# Fitting a nanobody to Spore-associated protein A

How do you grip a surface that is both greasy and charged? This site on Spore-associated protein A, from Actinomycetes, mixes leucines and aromatic rings with acidic and basic side chains, spread across strands and loops. A binder has to cover the nonpolar patches while finding partners for the polar groups it buries.

Here is the target, possibly one domain of the protein: MIDSAALTAGGTRRGRVYLLYNAGNGYNCVVTLKDTDVGRATTVSAYLEVQGKARSIDSGAFEYYAGPVRASAAGACVKWGGAVAGASYGSPFEHCG

And here is our starting nanobody: QVQLVESGGGLVQPGGSLRLSCAASGFTFSGYLMAWFRQAPGKEREGVSWLFNFVGYKTYVDSVKDRFTISRHNANNTVYLQMNMLKPEDTAIYYCAARYMGSYRERGGPFQYWGQGTQVTVSS

Predicted complex (target, then binder):
């Protein structure tokens, strides 16, 4: 795990978004995990943007999570984030290299 | 072959505790979403608790929050559900379930693997 952020609205944690690294293939990935309406298909999203490349997004009505959204980001900064149930997080470009 | 085997069910008085176990074989936990479901007589099967095993993130349906705790023991490939402050409405067959969390197309589908279930009865 590289980083994570709580997705909180109105004082209630609605989920958590994770920025991860897979040592097996060298890719970064983003996954957003739901903590509200788990098991019901509701809107949840995850995104990963490598600096200089188009943002990759997974968004839809899903029961448990969004993602993983994957990209190779060696030597580059990434933006990452996600949303669930009216709560969202979006990073600046970070984790460069 | 993937197999899930539940144990630990039984009869308990209201306010009591039980610990359910789900022993898994045929796969390594790390890529899977593990869950406990329950089905009471005449009701649809409902999710109770989920463990996003890749990062250890745990979540619960509102009716069991602060009473139930999902956990894992990776060395013996076992997931647990500690159930405290049990109520008659918790009476159900409890099922352990697993699904792979690895691809964009798999995140919205049904759980792939299920145990046979263990009965929990909360009665005075």
């Amino acid at each position: 795990m590289i980083d994570s952020a709580a997705l909180t609205a109105g004082g209630t944690r609605r989920g958590r978004v994770y920025l991860l690294y897979n040592a097996g293939n060298g890719y970064n990935c983003v996954v957003t995990l739901k903590d509200t309406d788990v098991g019901r298909a509701t809107t949840v999203s995850a995104y990963l943007e490598v600096q200089g490349k188009a943002r990759s997004i997974d968004s839809g009505a899903f029961e448990y999570y969004a993602g993983p959204v994957r990209a190779s980001a060696a030597g580059a900064c990434v933006k990452w984030g996600g949303a669930v149930a009216g709560a969202s997080y979006g990073s600046p470009f970070e984790h460069c290299g | 072959q993937v197999q899930l085997v539940e144990s630990g069910g039984g009869l308990v008085q209201p306010g009591g505790s039980l610990r359910l176990s789900c022993a898994a074989s045929g796969f390594t936990f790390s890529g899977y979403l593990m869950a406990w479901f329950r089905q009471a007589p005449g009701k649809e099967r409902e999710g109770v608790s989920w463990l996003f095993n890749f990062v250890g993130y745990k979540t619960y349906v509102d009716s069991v929050k602060d009473r139930f705790t999902i956990s894992r023991h990776n060395a013996n490939n076992t997931v647990y559900l500690q159930m405290n402050m049990l109520k008659p409405e918790d009476t159900a067959i409890y099922y352990c379930a697993a699904r792979y969390m690895g691809s964009y197309r798999e995140r919205g589908g049904p759980f792939q693997y299920w145990g046979q279930g263990t009965q929990v009865t909360v009665s005075s």

Numbering runs sequentially along each chain, without an antibody scheme. All structures and verdicts here are computed, and no experiment supports them. Every substitution is in the nanobody, and each candidate is built from and compared with the best so far, the working design.

## The CDR2 and CDR3 footprint

We begin with F52V/M101E, which scores far below the starting design. Originally, CDR2's Phe52 lies against target Leu33, Tyr64 and Tyr65, and CDR3's Met101 also meets Tyr65. The candidate yields no reliable binding pose. Shrinking a ring and adding a charge could each spoil this nonpolar contact, and we cannot separate them.

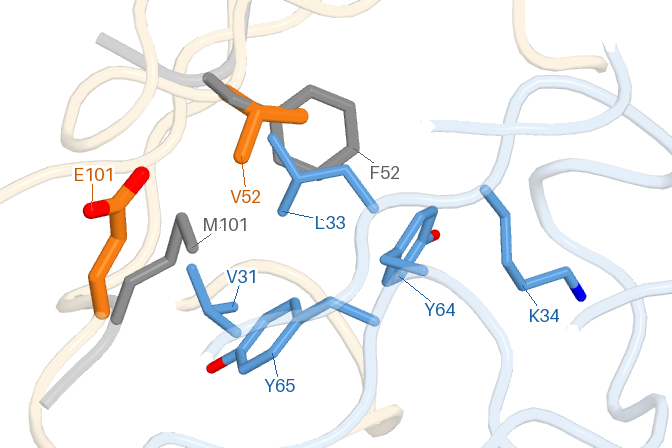
F52V/M101E overlaid on the earlier pose near target Leu33, Tyr64 and Tyr65, with old side chains gray, new ones orange and target residues blue. The close-ups each come from a single predicted structure, whose polar contacts are dashed; the description keeps to bonds found in a majority of the models.

Y57H, in CDR2, outperforms the start in silico. Tyrosine hydrogen-bonds to target Arg13. Histidine gives that up, stays against target Arg16, Tyr18 and Leu33, and hydrogen-bonds to Tyr18 and Asp35. Its compact ring, able to donate and accept, seems well matched to these neighbors. This becomes the working design.

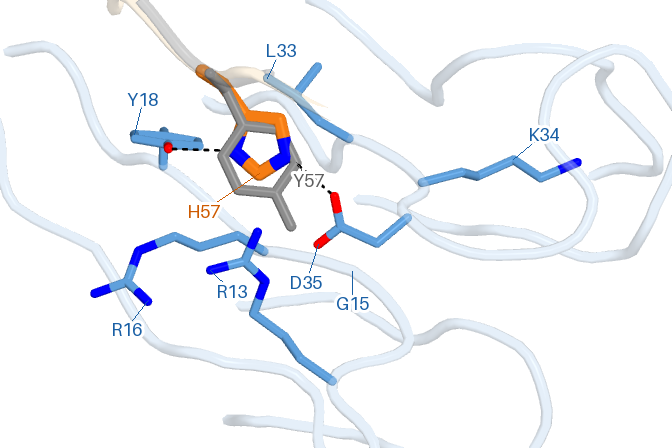
Y57H among target Arg13, Arg16, Tyr18, Leu33 and Asp35.

With R99P in CDR3, the candidate underperforms. Arginine rests on target Tyr64, whereas proline makes no lasting contact. Binder Phe54 and Met101 also lose their hold on target Leu20 and Tyr65, respectively, so proline's constrained backbone may disturb the wider fit.

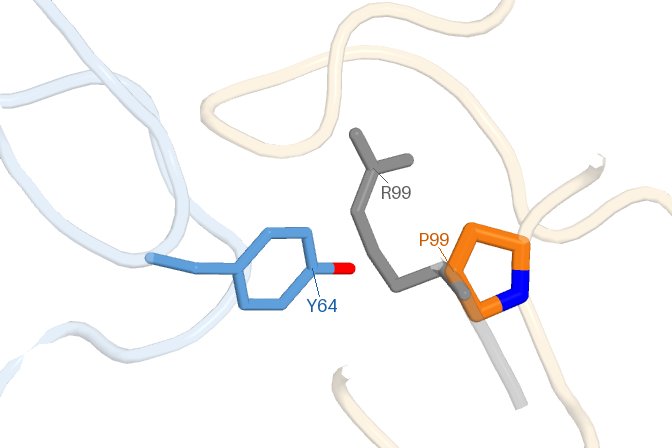
R99P beside target Tyr64.

F54Y/S103T scores about level. In CDR2, Phe54 covers target Leu20, Val31 and Leu33. Tyrosine keeps Leu20, trades the others for Cys29 and Pro68, and hydrogen-bonds to Arg70. CDR3 position 103 goes from grazing the target to having no stable contact. We see rearrangement without benefit and keep the working design.

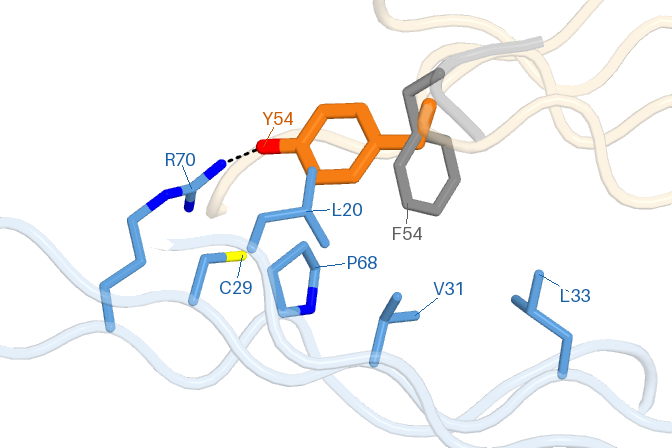
F54Y near target Leu20, Cys29, Val31, Leu33, Pro68 and Arg70.

R107K makes little difference. This CDR3 arginine forms a salt bridge with target Asp58 and leans on Asp58, Phe62 and Tyr65. Lysine preserves the bridge and the Phe62 contact, so the guanidinium group appears dispensable. Arginine stays for now.

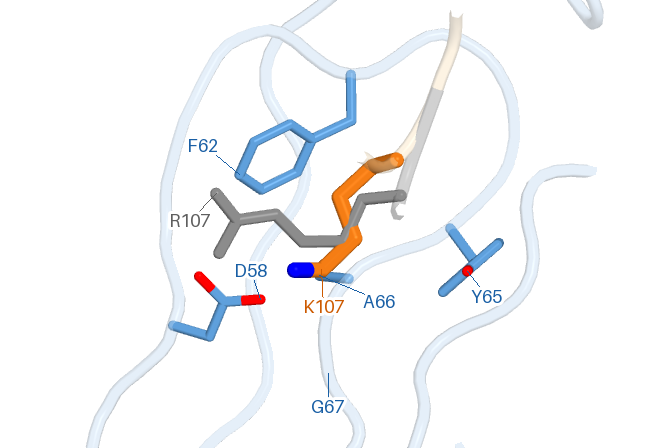
R107K facing target Asp58, Phe62 and Tyr65.

## Around the target's Asp35 and Tyr64

T59N/R99L roughly ties with the working design and is not adopted. In CDR2, asparagine retains Thr59's hydrogen bond to target Asp35, adds one to the Lys34 backbone and touches Val38. Leu99 only brushes target Tyr64, where arginine made firm contact. A gain and a loss might be cancelling.

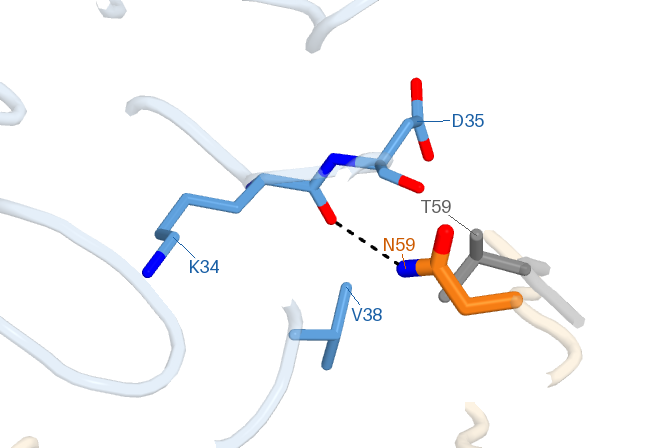
T59N beside target Lys34, Asp35 and Val38.

W50I scores below the working design. CDR2's broad tryptophan spans target Val38 and Tyr64, while isoleucine reaches only Tyr64. Binder Thr59 also loses its bond to target Asp35, and binder Gly109 its bond to Glu63. The large ring probably helps seat its neighbors.

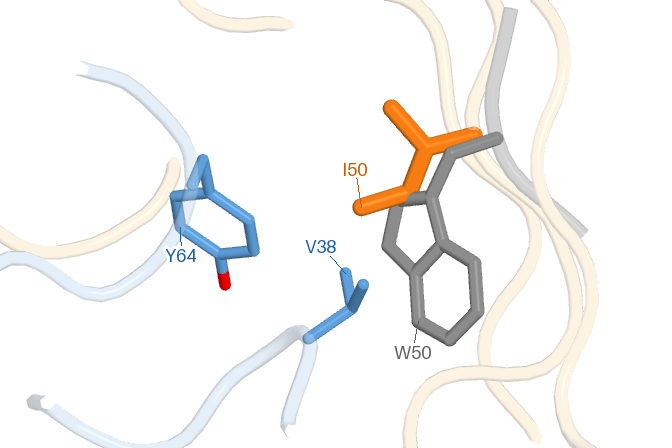
W50I with target Val38 and Tyr64.

For T59S, the result is essentially unchanged. Serine keeps threonine's hydrogen bond to target Asp35 and adds one to the Lys34 backbone. The polar group seems to matter more than the methyl, and we stay with threonine.

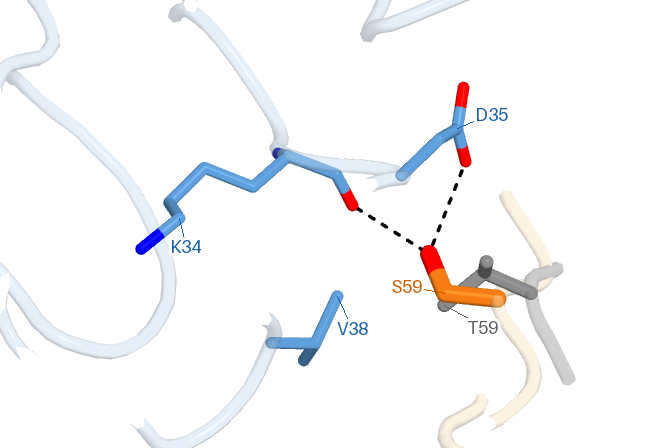
T59S near target Lys34, Asp35 and Val38.

F52Y/R107M outperforms the working design in silico. Like phenylalanine, Tyr52 sits on target Leu33, but a hydrogen bond to the Tyr64 backbone replaces packing against that residue. Met107 gives up arginine's salt bridge to target Asp58 and finds no steady partner. The new bond is a plausible benefit, though neither substitution is tested alone. Both are carried forward.

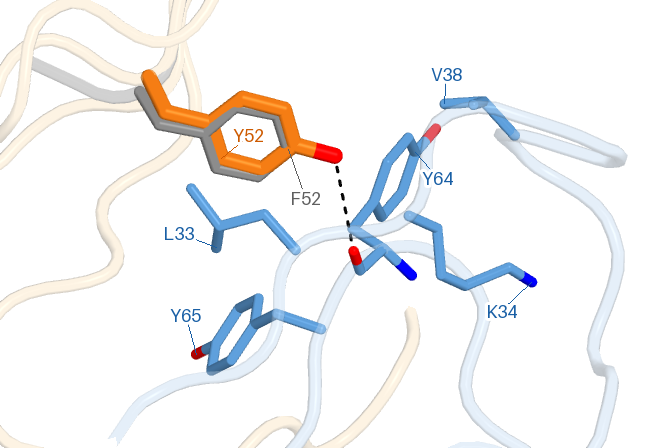
F52Y beside target Leu33, Tyr64 and Tyr65.

T59M underperforms. Methionine lies against target Lys34 and Val38 but forfeits threonine's hydrogen bond to Asp35. Serine and asparagine both preserve that bond, which suggests that this carboxylate needs a donor and that nonpolar contact is a poor replacement.

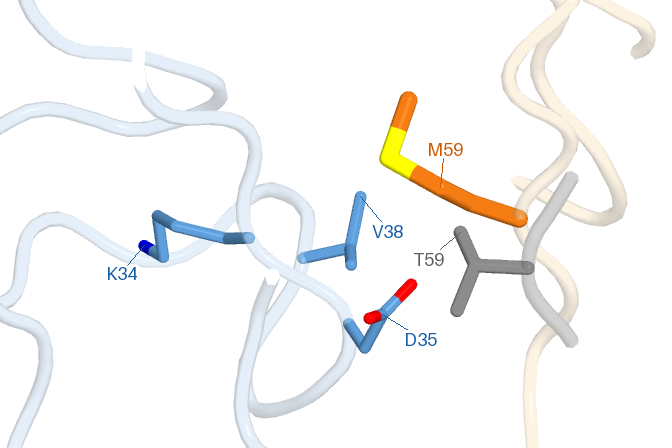
M59 replacing T59 near target Lys34, Asp35 and Val38.

## The target's Arg70 edge and tyrosine pair

S103Y scores on a par with the working design. Serine skims target Pro68 and Arg70, while Tyr103 makes a backbone hydrogen bond with Arg70. Binder Arg105 and Glu106 gain contacts too. These additions do not explain the flat result, and serine remains.

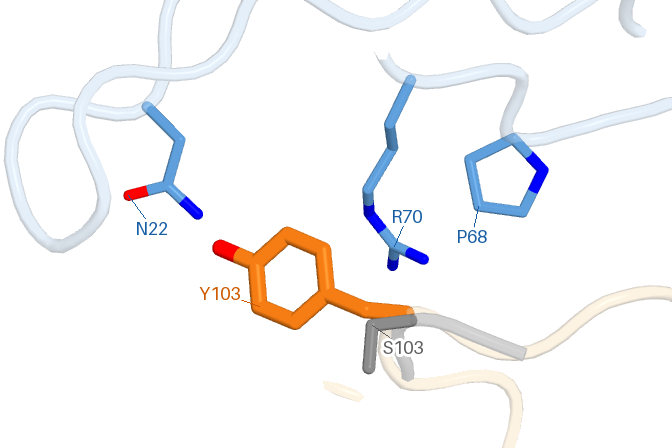
S103Y near target Pro68 and Arg70.

Now take the binder's own Leu33, in CDR1, where L33V scores below the working design. Leucine reaches target Tyr64, but valine makes no sustained contact, and binder Tyr52 loses its bond to the Tyr64 backbone. Although binder Met107 picks up target Phe62 and Tyr65, valine appears one carbon too small.

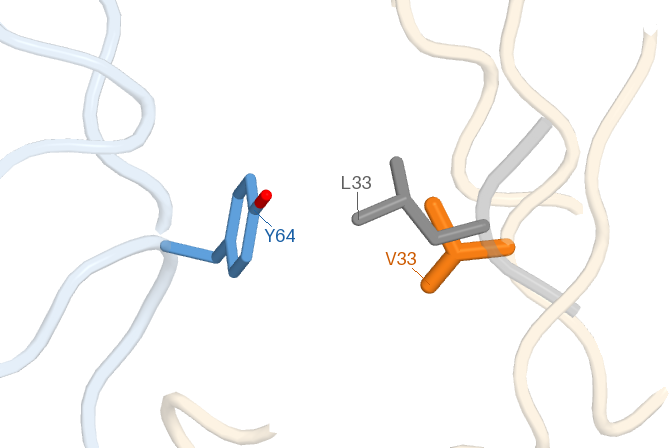
L33V opposite target Tyr64.

L33I/M107R comes out about even and is set aside. Isoleucine extends leucine's contact with target Tyr64 to include Tyr65. Arg107 restores the salt bridge to target Asp58, along with packing on Phe62 and Tyr65, all absent with methionine. That bridge again looks optional, perhaps because pairing charges barely repays the cost of removing their water.

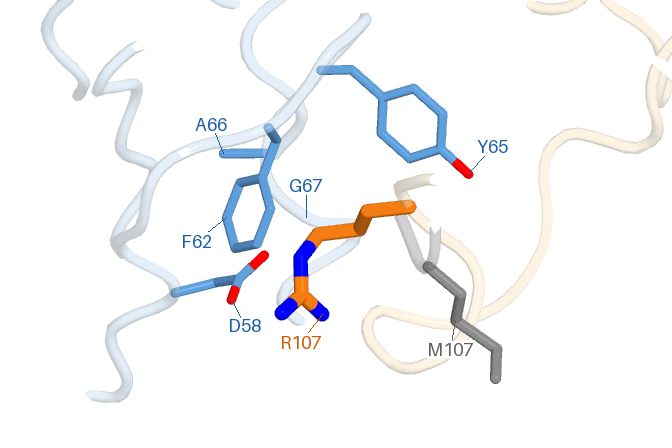
M107R facing target Asp58, Phe62 and Tyr65.

L33I/G108I also matches the working design, so neither substitution is kept. Ile33 again meets both target tyrosines. In CDR3, Ile108 settles against target Glu63, which glycine hardly touches, and binder Arg105 and Glu106 add contacts. A fuller interface does not automatically score higher.

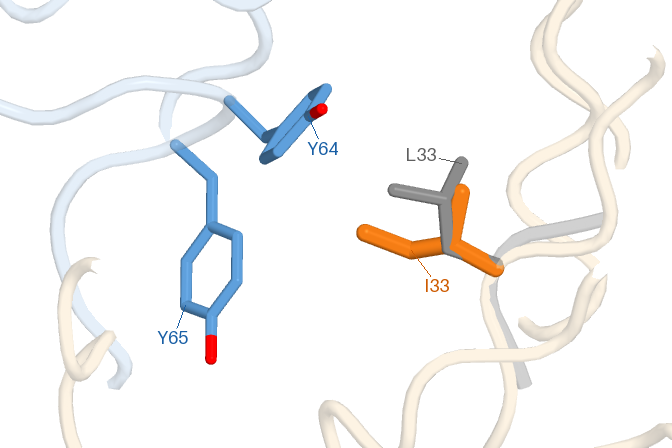
L33I against target Tyr64 and Tyr65.

With S103I, the score holds roughly steady. Where serine makes only glancing contact, isoleucine rests on target Arg70 and forms a backbone hydrogen bond with it. Tyrosine makes that bond too, so this position seems fairly indifferent to its side chain. We retain serine.

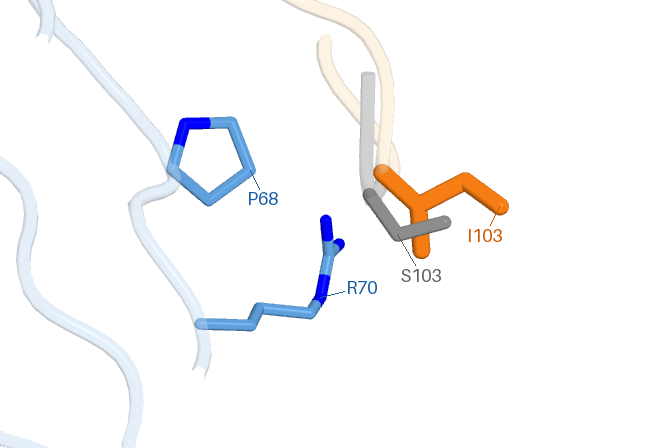
S103I beside target Pro68 and Arg70.

## Charges near the target's Arg13 and Glu63

H57E/Y104W underperforms by a wide margin. Glu57 gains a salt bridge to target Arg13 and keeps Tyr18 and Leu33, but loses histidine's Arg16 contact and Asp35 hydrogen bond. An acid near Asp35 may be unwelcome. In CDR3, Trp104 only skims the surface, losing Tyr104's backbone hydrogen bond to target Tyr65. Either substitution could be responsible.

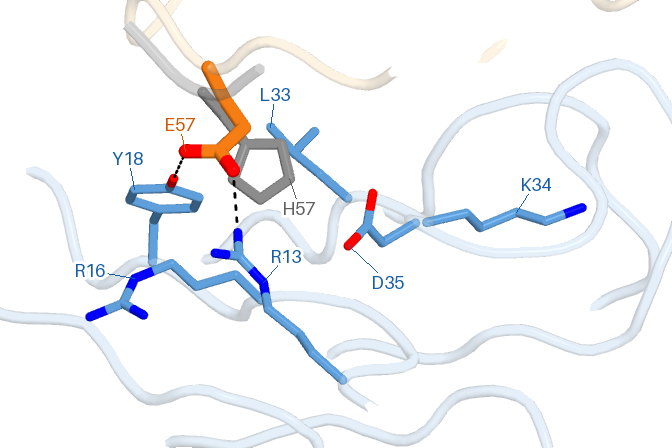
H57E among target Arg13, Arg16, Tyr18, Leu33 and Asp35.

L33I/R99K scores above the working design. Ile33 adds target Tyr65 to leucine's Tyr64 contact. Lys99 stays on Tyr64 but drops the salt bridge that arginine makes with target Glu63 in the working design. Meanwhile, binder Glu106 meets Glu63 and Tyr64, and binder Gly109 regains a backbone hydrogen bond to Glu63. Since L33I brings no gain in its other pairings, lysine or the combination may let CDR3 settle better. We carry both forward.

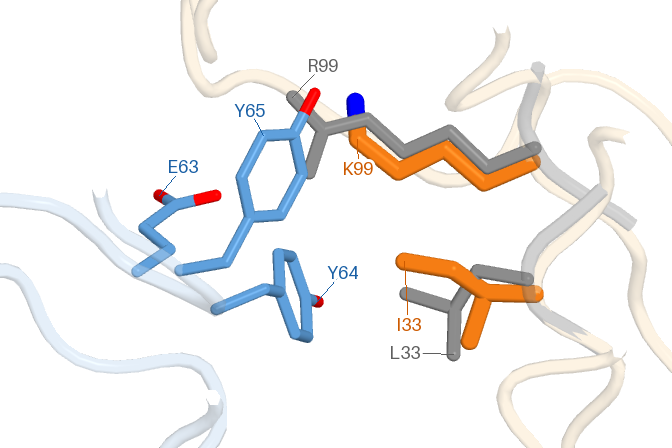
L33I/R99K with target Glu63, Tyr64 and Tyr65.

K99I/G108E falls far below the new working design. Isoleucine loses lysine's contact with target Tyr64, and Glu108, like glycine, scarcely touches the target while bringing a negative charge near Glu63. Binder Ser103 and Tyr104 lose their backbone bonds to target Arg70 and Tyr65. Shorter reach, repulsion or lost loop flexibility could each contribute.

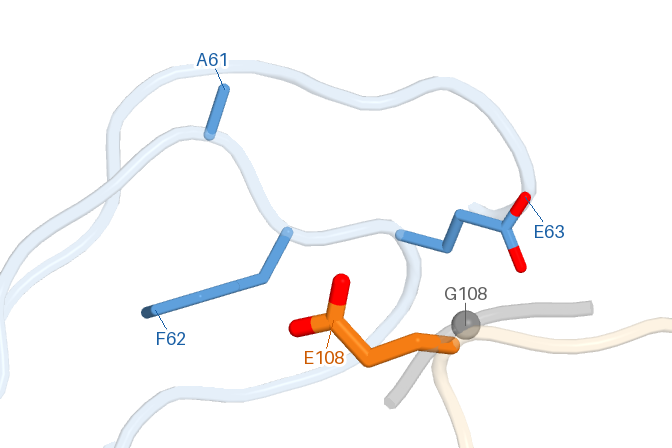
G108E near target Ala61, Phe62 and Glu63.

## The whole interface

The best design combines L33I, F52Y, Y57H, R99K and R107M. It scores far above the start, with a confidently predicted interface.

Its sequence is: QVQLVESGGGLVQPGGSLRLSCAASGFTFSGYIMAWFRQAPGKEREGVSWLYNFVGHKTYVDSVKDRFTISRHNANNTVYLQMNMLKPEDTAIYYCAAKYMGSYREMGGPFQYWGQGTQVTVSS

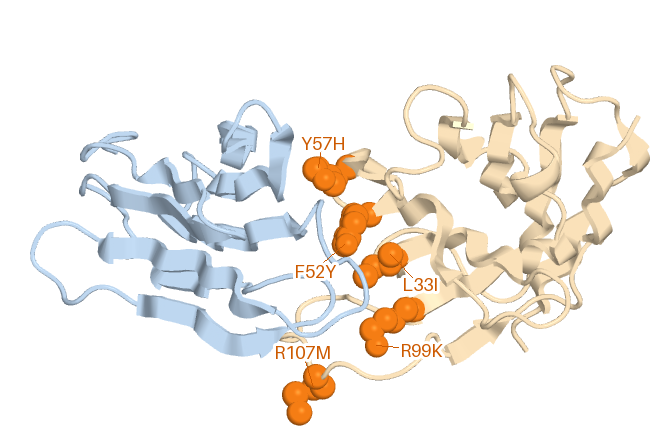
The final complex, with the target pale blue, the binder pale orange and side chains that differ from the start as orange spheres.

So what does this target want? The predictions favor thorough coverage of its Tyr64 and Tyr65, using binder Trp50, Met101 and Phe111, isoleucine or leucine at 33, and a long side chain at 99, preferably lysine alongside Ile33. Binder Tyr104, Glu106 and Gly109 add hydrogen bonds along the same target loop.

On the target's strands, they favor rings at binder positions 52 and 54 over Leu33, although Tyr52's hydrogen bond is not evident in the final model. Around target Tyr18 and Asp35, they favor histidine at 57 and a small hydrogen-bond donor at 59. Binder positions 103 and 107 look tolerant.

The predictions argue against shrinking binder positions 33 or 50, proline at 99 and methionine at 59. More tentatively, since these come only in pairs, they disfavor Val52, Ile99, Trp104 and glutamate at 57, 101 or 108. Here, keeping the tyrosines covered and Asp35 partnered appears to matter more than adding salt bridges.